The target is the ATP synthase epsilon chain from Mycoplasmatota.

Target sequence: MKISVVTPHGELYNEDIDYVVVSSKMNGEFAILKDHIPIISSIDVGYVKMVRDEKELFTVVINGVVEHSNNIVNVIAQEAHVGLSKTSALDHLNTVREERLAENKRRNVDFAKAERELKKNIKDAKAGKM

Starting binder sequence: QIFSNIVSLSLRFEEEKDEDGNTIIKAIFIAKDKNGNSLTQVFEADAEDEASRRFLRRLRRVVRRWEQQ

All structures and binding outcomes here come from computational prediction, and none has been measured experimentally.

## Variant 1

With Q to S at position 1, S to G at position 52 and R to M at position 60, the binder is predicted to hold the target more firmly. Binder residue 1 still hydrogen-bonds to target N27, S41 and S42 through its backbone. Helix residue 52 keeps its backbone bond to target P8 but loses the side-chain one, and residue 60 makes no lasting contact in either form. These contacts do not explain the gain. All three mutations carry forward into the running best.

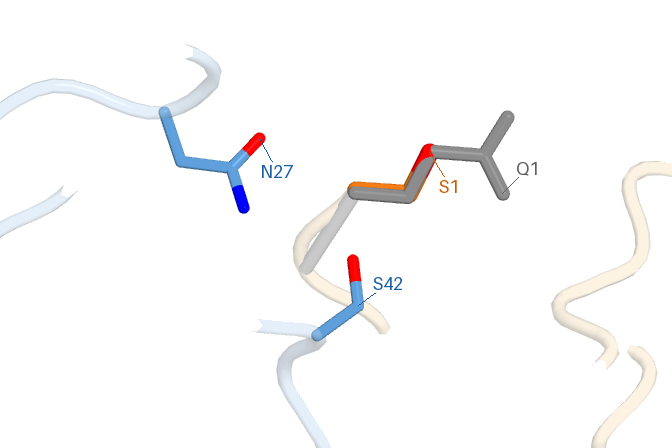
Q to S at position 1 near target N27 and S42, with the old binder overlaid on the new pose, the old side chain gray, the new one orange and target residues blue. In every panel, a dashed line is a polar contact in that particular model; the discussion ignores those that don't recur across predictions.

## Variant 2

It would seem that F to Y at position 55 leaves predicted affinity lower. This helix residue sits against target V6, T7, P8 and I76. Tyrosine keeps these contacts and adds hydrogen bonds to Q78 and the A77 backbone, while binder Q41 and F43 lose target N63 and G64, respectively. The new bonds may not repay the cost of fitting a hydroxyl into a largely nonpolar site.

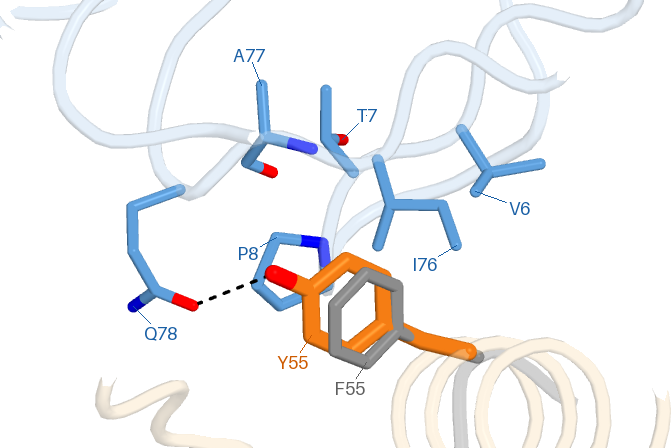
F to Y at position 55, with target V6, T7, P8, I76, A77 and Q78.

## Variant 3

The variant with I to N at position 2, F to A at position 3 and D to P at position 46 is, by the model's reckoning, a weaker binder than the running best. Binder I2 lay against target N27, F30, I39 and S41, whereas asparagine only grazes N27. Residue 3 loses its backbone bond to target I40, and the strand proline just brushes target P8. The binder moves and its S1 loses hydrogen bonds. A loosened N-terminal loop is a plausible cause, though no mutation is isolated.

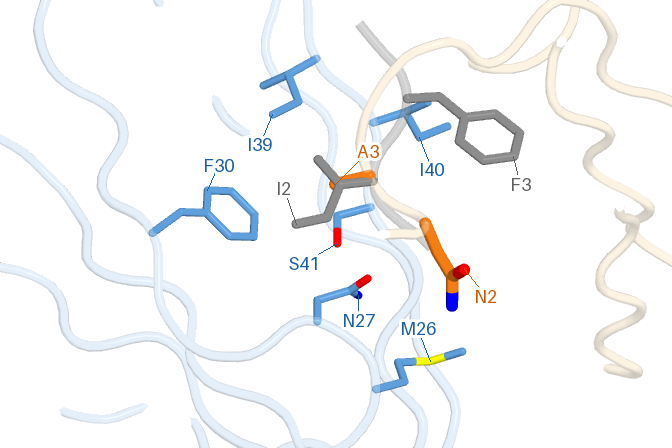
I to N at position 2 and F to A at position 3, with target M26, N27, F30, I39, I40 and S41.

## Variant 4

With I to F at position 28, the binder is expected to hold the target about as firmly. Neither side chain at this strand position engages the target consistently, so the ring has little to add. The running best is unchanged.

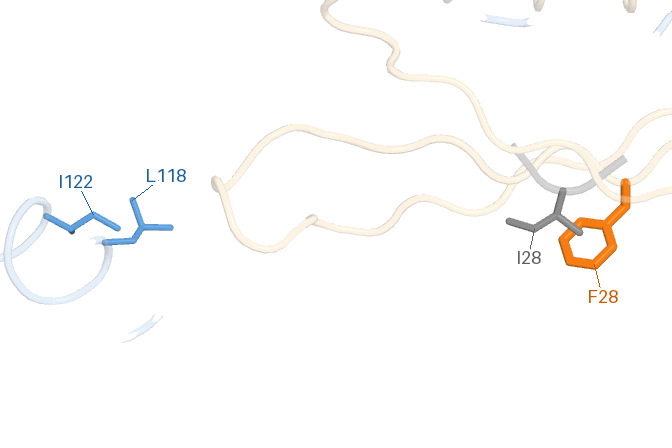
I to F at position 28, with target L118 and I122.

## Variant 5

S to T at position 10 appears to leave computed affinity where it was. Threonine generally suits strands, but neither residue has a stable target contact here. Binder I6 loses touch with target I40 at no evident cost, and the mutation is not kept.

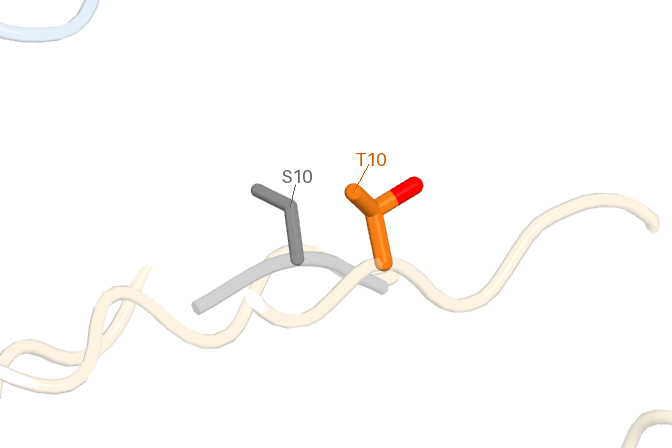
S to T at position 10, with no target residue close enough to draw.

## Variant 6

Combining S to Q at position 1, R to A at position 58 and W to F at position 66 gives a weaker predicted binder than the running best. Residue 1 keeps its backbone bonds. Alanine gives up binder R58's salt bridge to target E11 and hydrogen bond to S4. Binder W66 covered target P38, I40, E67 and S69 and hydrogen-bonded to E67, while phenylalanine holds none of these. The helix losses probably matter, but their shares cannot be separated.

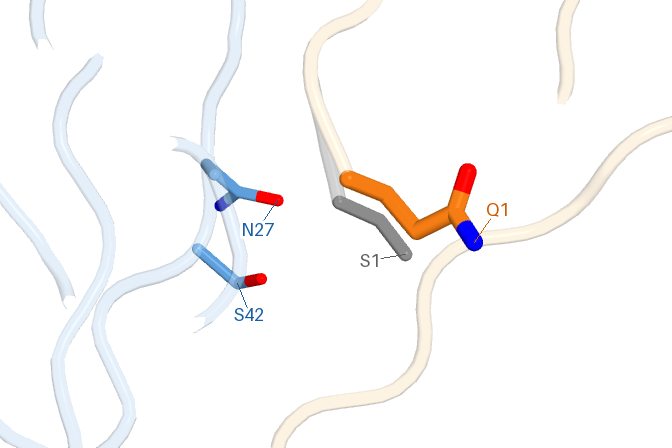
S to Q at position 1, with target N27 and S42.

## Variant 7

With L to M at position 39, the modelled binder holds the target about as firmly. This strand residue stays against target S42 and trades S41 for V65, while binder I6 and F29 lose target I40. One flexible, nonpolar side chain seems to stand in adequately for the other. The running best retains leucine.

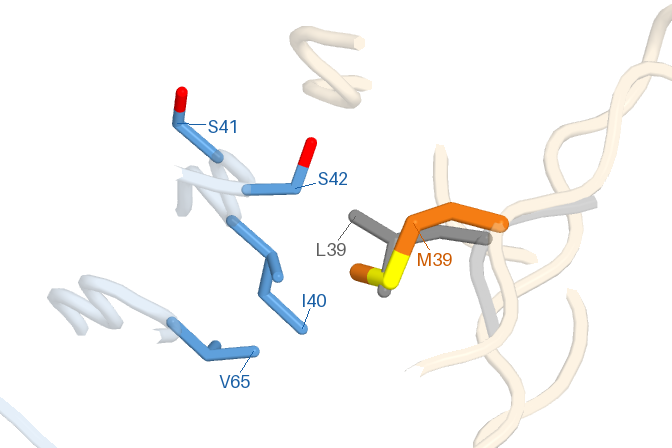
L to M at position 39, with target I40, S41, S42 and V65.

## Variant 8

It would seem that V to I at position 62 leaves predicted affinity roughly unchanged. The longer helix side chain keeps target E67 and N74 and reaches I76, while binder R58 loses its bond to target S4. The site apparently accepts an extra carbon without rewarding it, and valine stays.

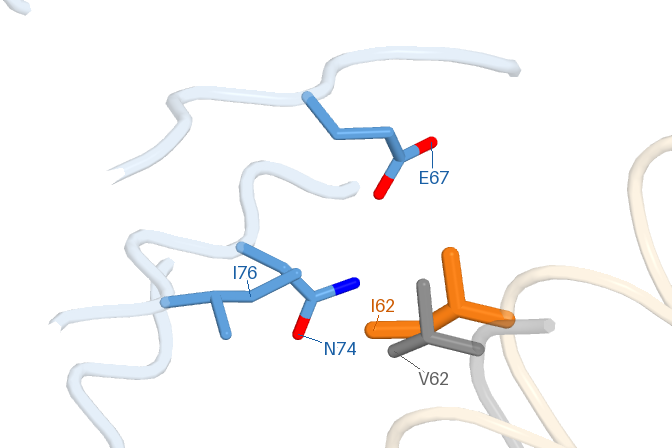
V to I at position 62, with target E67, N74 and I76.

## Variant 9

By the model's reckoning, the variant with L to F at position 59 is a far weaker binder than the running best. Both helix side chains touch target I76, but binder F43 now loses I76 and binder Q41 loses target N63. The rigid ring may crowd the space where the binder's helix and sheet meet the target.

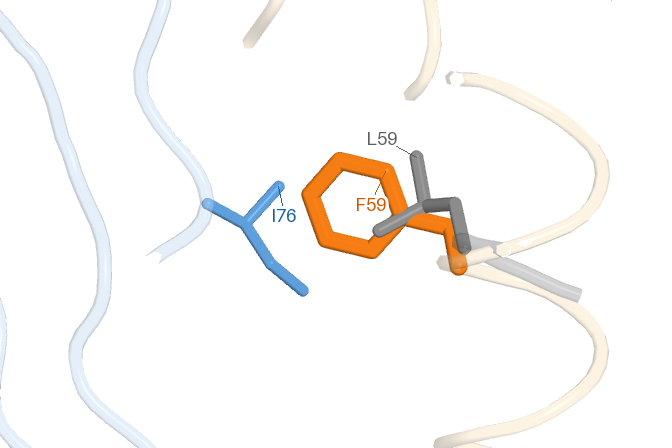
L to F at position 59, with target I76.

## Variant 10

With E to D at position 14, the binder is predicted to hold the target just as firmly. The mutation shortens an acidic strand residue that has no persistent target partner before or after. It is not carried forward.

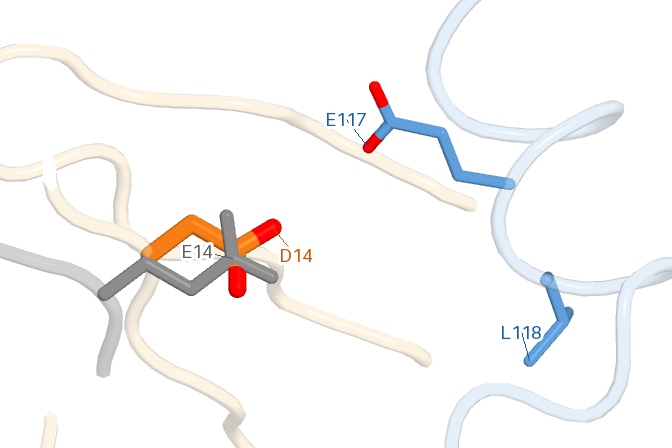
E to D at position 14, with target E117 and L118.

## Variant 11

E to Q at position 19 seems to leave expected affinity about where it was. This loop residue lies off the interface in both forms, so removing its charge presumably matters little. The running best stands.

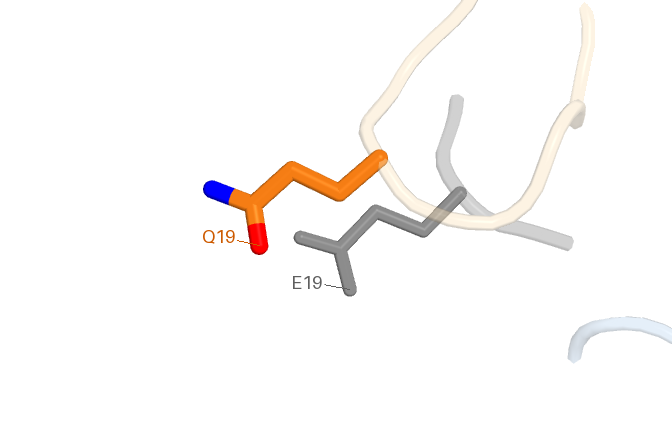
E to Q at position 19, with the old binder overlaid on the new pose and no target residue close enough to draw.

## Variant 12

The variant with I to M at position 28 is computed to be about as good a binder as the running best. Like isoleucine and phenylalanine here, methionine finds no regular target contact. Isoleucine is retained.

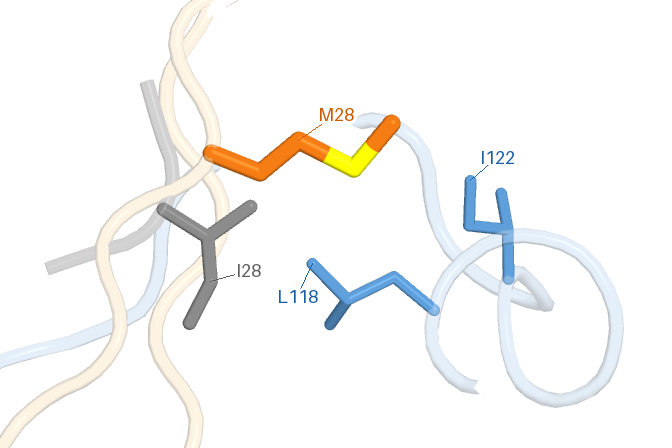
I to M at position 28, with target L118 and I122.

## Variant 13

With S to Q at position 1, L to Y at position 39 and F to W at position 55, the binder is predicted to hold the target far less firmly. Residue 1 keeps most of its backbone bonding, and residue 39 exchanges target S41 for M26. Tryptophan hydrogen-bonds to the target V6 backbone and extends to A77 and Q78, but the binder is displaced and its Q41 loses target N63 and V65. Added bulk may be responsible, although this variant cannot assign the loss to one mutation.

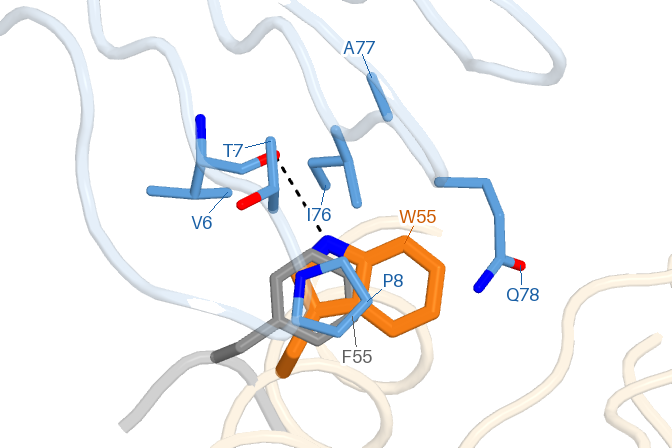
F to W at position 55, with target V6, T7, P8, I76, A77 and Q78.

## Variant 14

Together, E to D at position 19, F to L at position 55 and L to V at position 59 appear to leave predicted affinity much lower. Residue 19 remains off the interface. Leucine at 55 no longer reaches target I76, though valine at 59 still does, and the binder settles differently. Shrinking both helix residues probably underfills this hydrophobic patch, but neither change is tested alone.

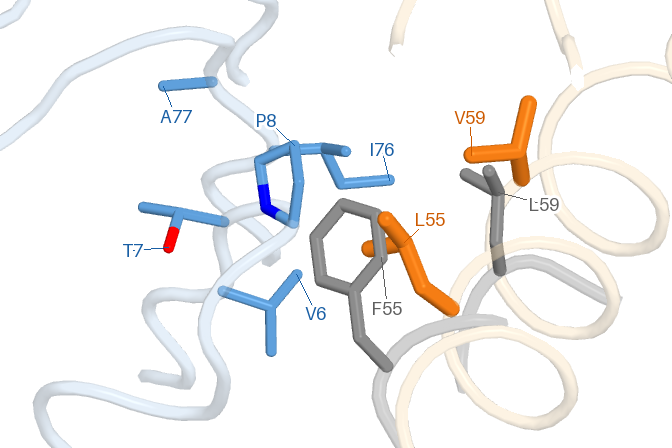
F to L at position 55 and L to V at position 59, with target V6, T7, P8, I76 and A77.

## Variant 15

By the model's reckoning, the variant with F to W at position 29 is a stronger binder than the running best. This strand residue keeps target V65 but gives up I40, and the binder repositions. Binder S1 loses backbone bonds to target N27, S41 and S42, while binder I2 gains target P38 and binder F3 gains P38 and I39. The benefit may therefore come indirectly, from better nonpolar packing of the N-terminal loop. This variant becomes the running best.

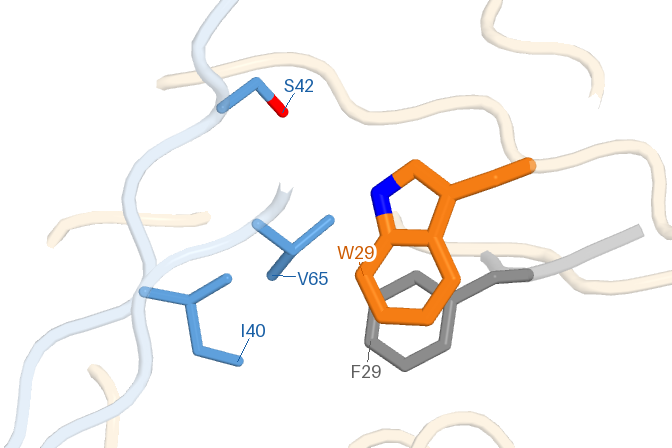
F to W at position 29, with target I40, S42 and V65.

## Variant 16

With F to W at position 55, now on its own, the binder is expected to hold the target far less firmly. Tryptophan keeps the phenylalanine's contacts, reaches target Q78 and hydrogen-bonds to the V6 and A77 backbones. The binder moves, however, and its I2 and F3 leave target P38. With the tyrosine and leucine results, this suggests a site closely matched to phenylalanine.

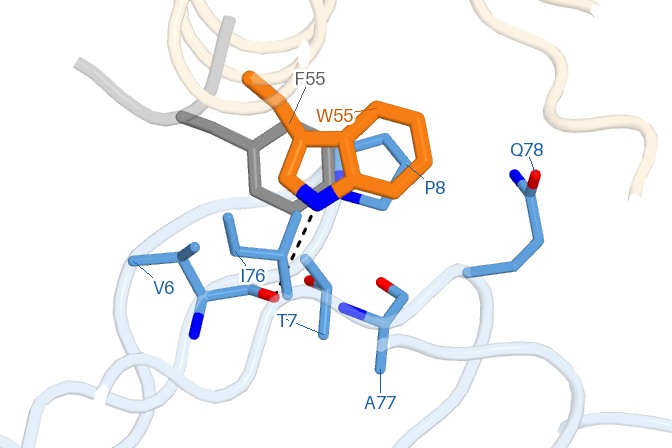
F to W at position 55, with target V6, T7, P8, I76, A77 and Q78.

## Variant 17

It would seem that D to E at position 20, L to A at position 39 and E to M at position 44 leave modelled affinity lower. Loop residue 20 stays off the interface, and strand residue 44 keeps its backbone bond to target Q78. Alanine loses the leucine's contact with target M26 and only skims S42. As the binder reorients, its I2 and F3 lose target P38. Reduced packing is a likely cause, though the mutations are not separated.

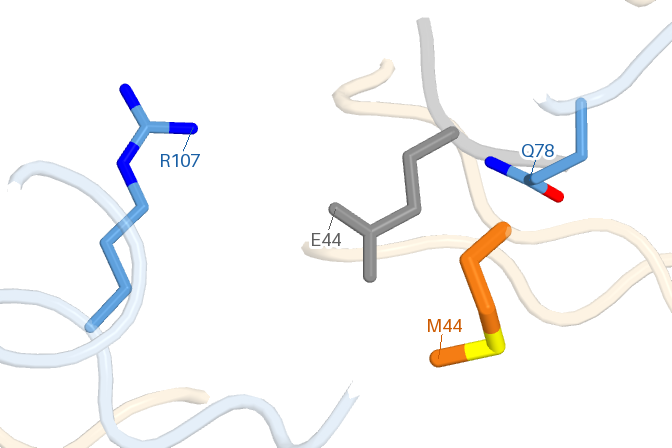
E to M at position 44, with target Q78 and R107.

## Variant 18

The variant with F to Q at position 3 is a weaker predicted binder than the running best. Binder F3 rested on target P38, I39, I40, E67 and S69, whereas glutamine lies by F30 and S41. The binder changes position, with its I2 losing target P38 and its N5 losing I39 and I40. The ring seems to anchor the loop on a nonpolar patch that an amide suits poorly.

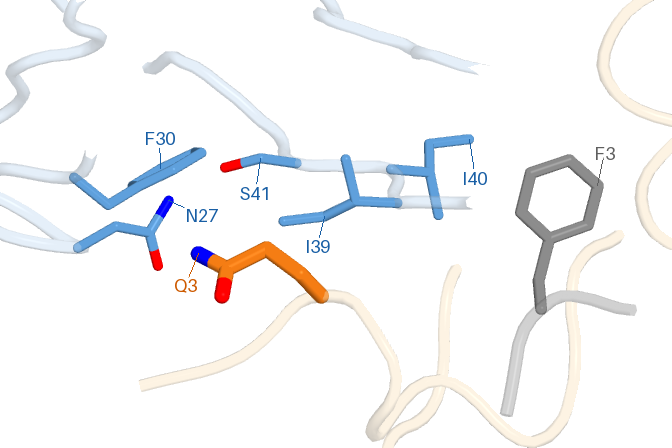
F to Q at position 3 near target N27, F30, I39, I40 and S41, with the old binder overlaid on the new pose.

## Variant 19

With A to V at position 31, N to I at position 37 and Q to S at position 41, the binder is computed to hold the target less firmly. Among these strand residues, valine gains target I40 and residue 37 remains uninvolved. Serine lacks the glutamine's hydrogen bonds to target S42, N63 and the G64 backbone, and the binder's I2 and F3 slip off target P38. Serine may be too short for that network, though the other mutations could contribute.

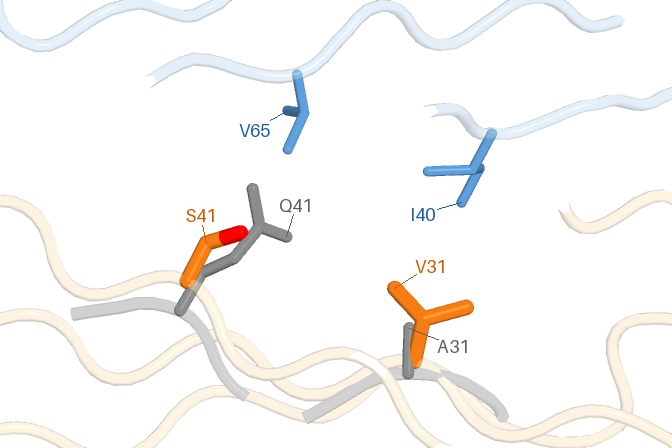
Q to S at position 41 and A to V at position 31 near target I40 and V65, with the old binder overlaid on the new pose.

## What the predictions favor

The best design overall is variant 15, predicted to bind far more strongly than the start. It carries Q to S at position 1, F to W at position 29, S to G at position 52 and R to M at position 60.

Final binder sequence: SIFSNIVSLSLRFEEEKDEDGNTIIKAIWIAKDKNGNSLTQVFEADAEDEAGRRFLRRLMRVVRRWEQQ

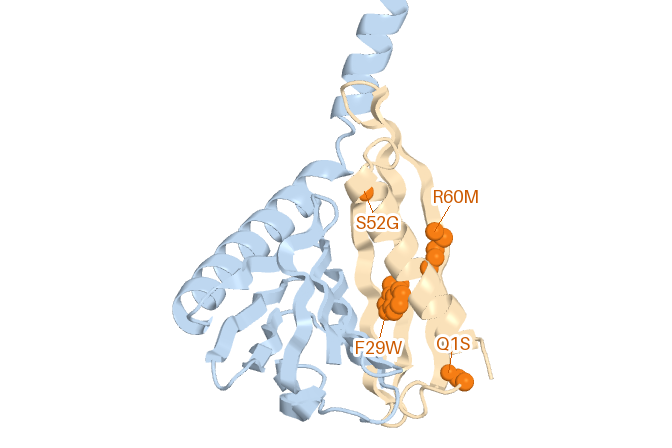
The whole final complex, with the target pale blue, the binder pale orange and the side chains that differ from the start as orange spheres.

The predictions favor closely fitted hydrophobic side chains: binder F55 against target V6, T7, P8 and I76, binder L59 against target I76, binder W29 against target V65, and binder F3 over target P38, I39 and I40. Positions 39 and 62 tolerate modest nonpolar substitutions.

Around this core, the favored design has long polar side chains, with binder Q41 bonding to target S42, N63 and G64, and binder R58 to target S4 and N74. Evidence for these, and for binder W66 by target I40, comes only from combined mutations. The substitutions tried at binder positions 10, 14, 19 and 28 make little predicted difference alone.

The changes to avoid are larger rings at binder position 55, even when they add hydrogen bonds, phenylalanine at 59, shrinking 55 and 59 together, and replacing the ring at position 3 with a polar side chain.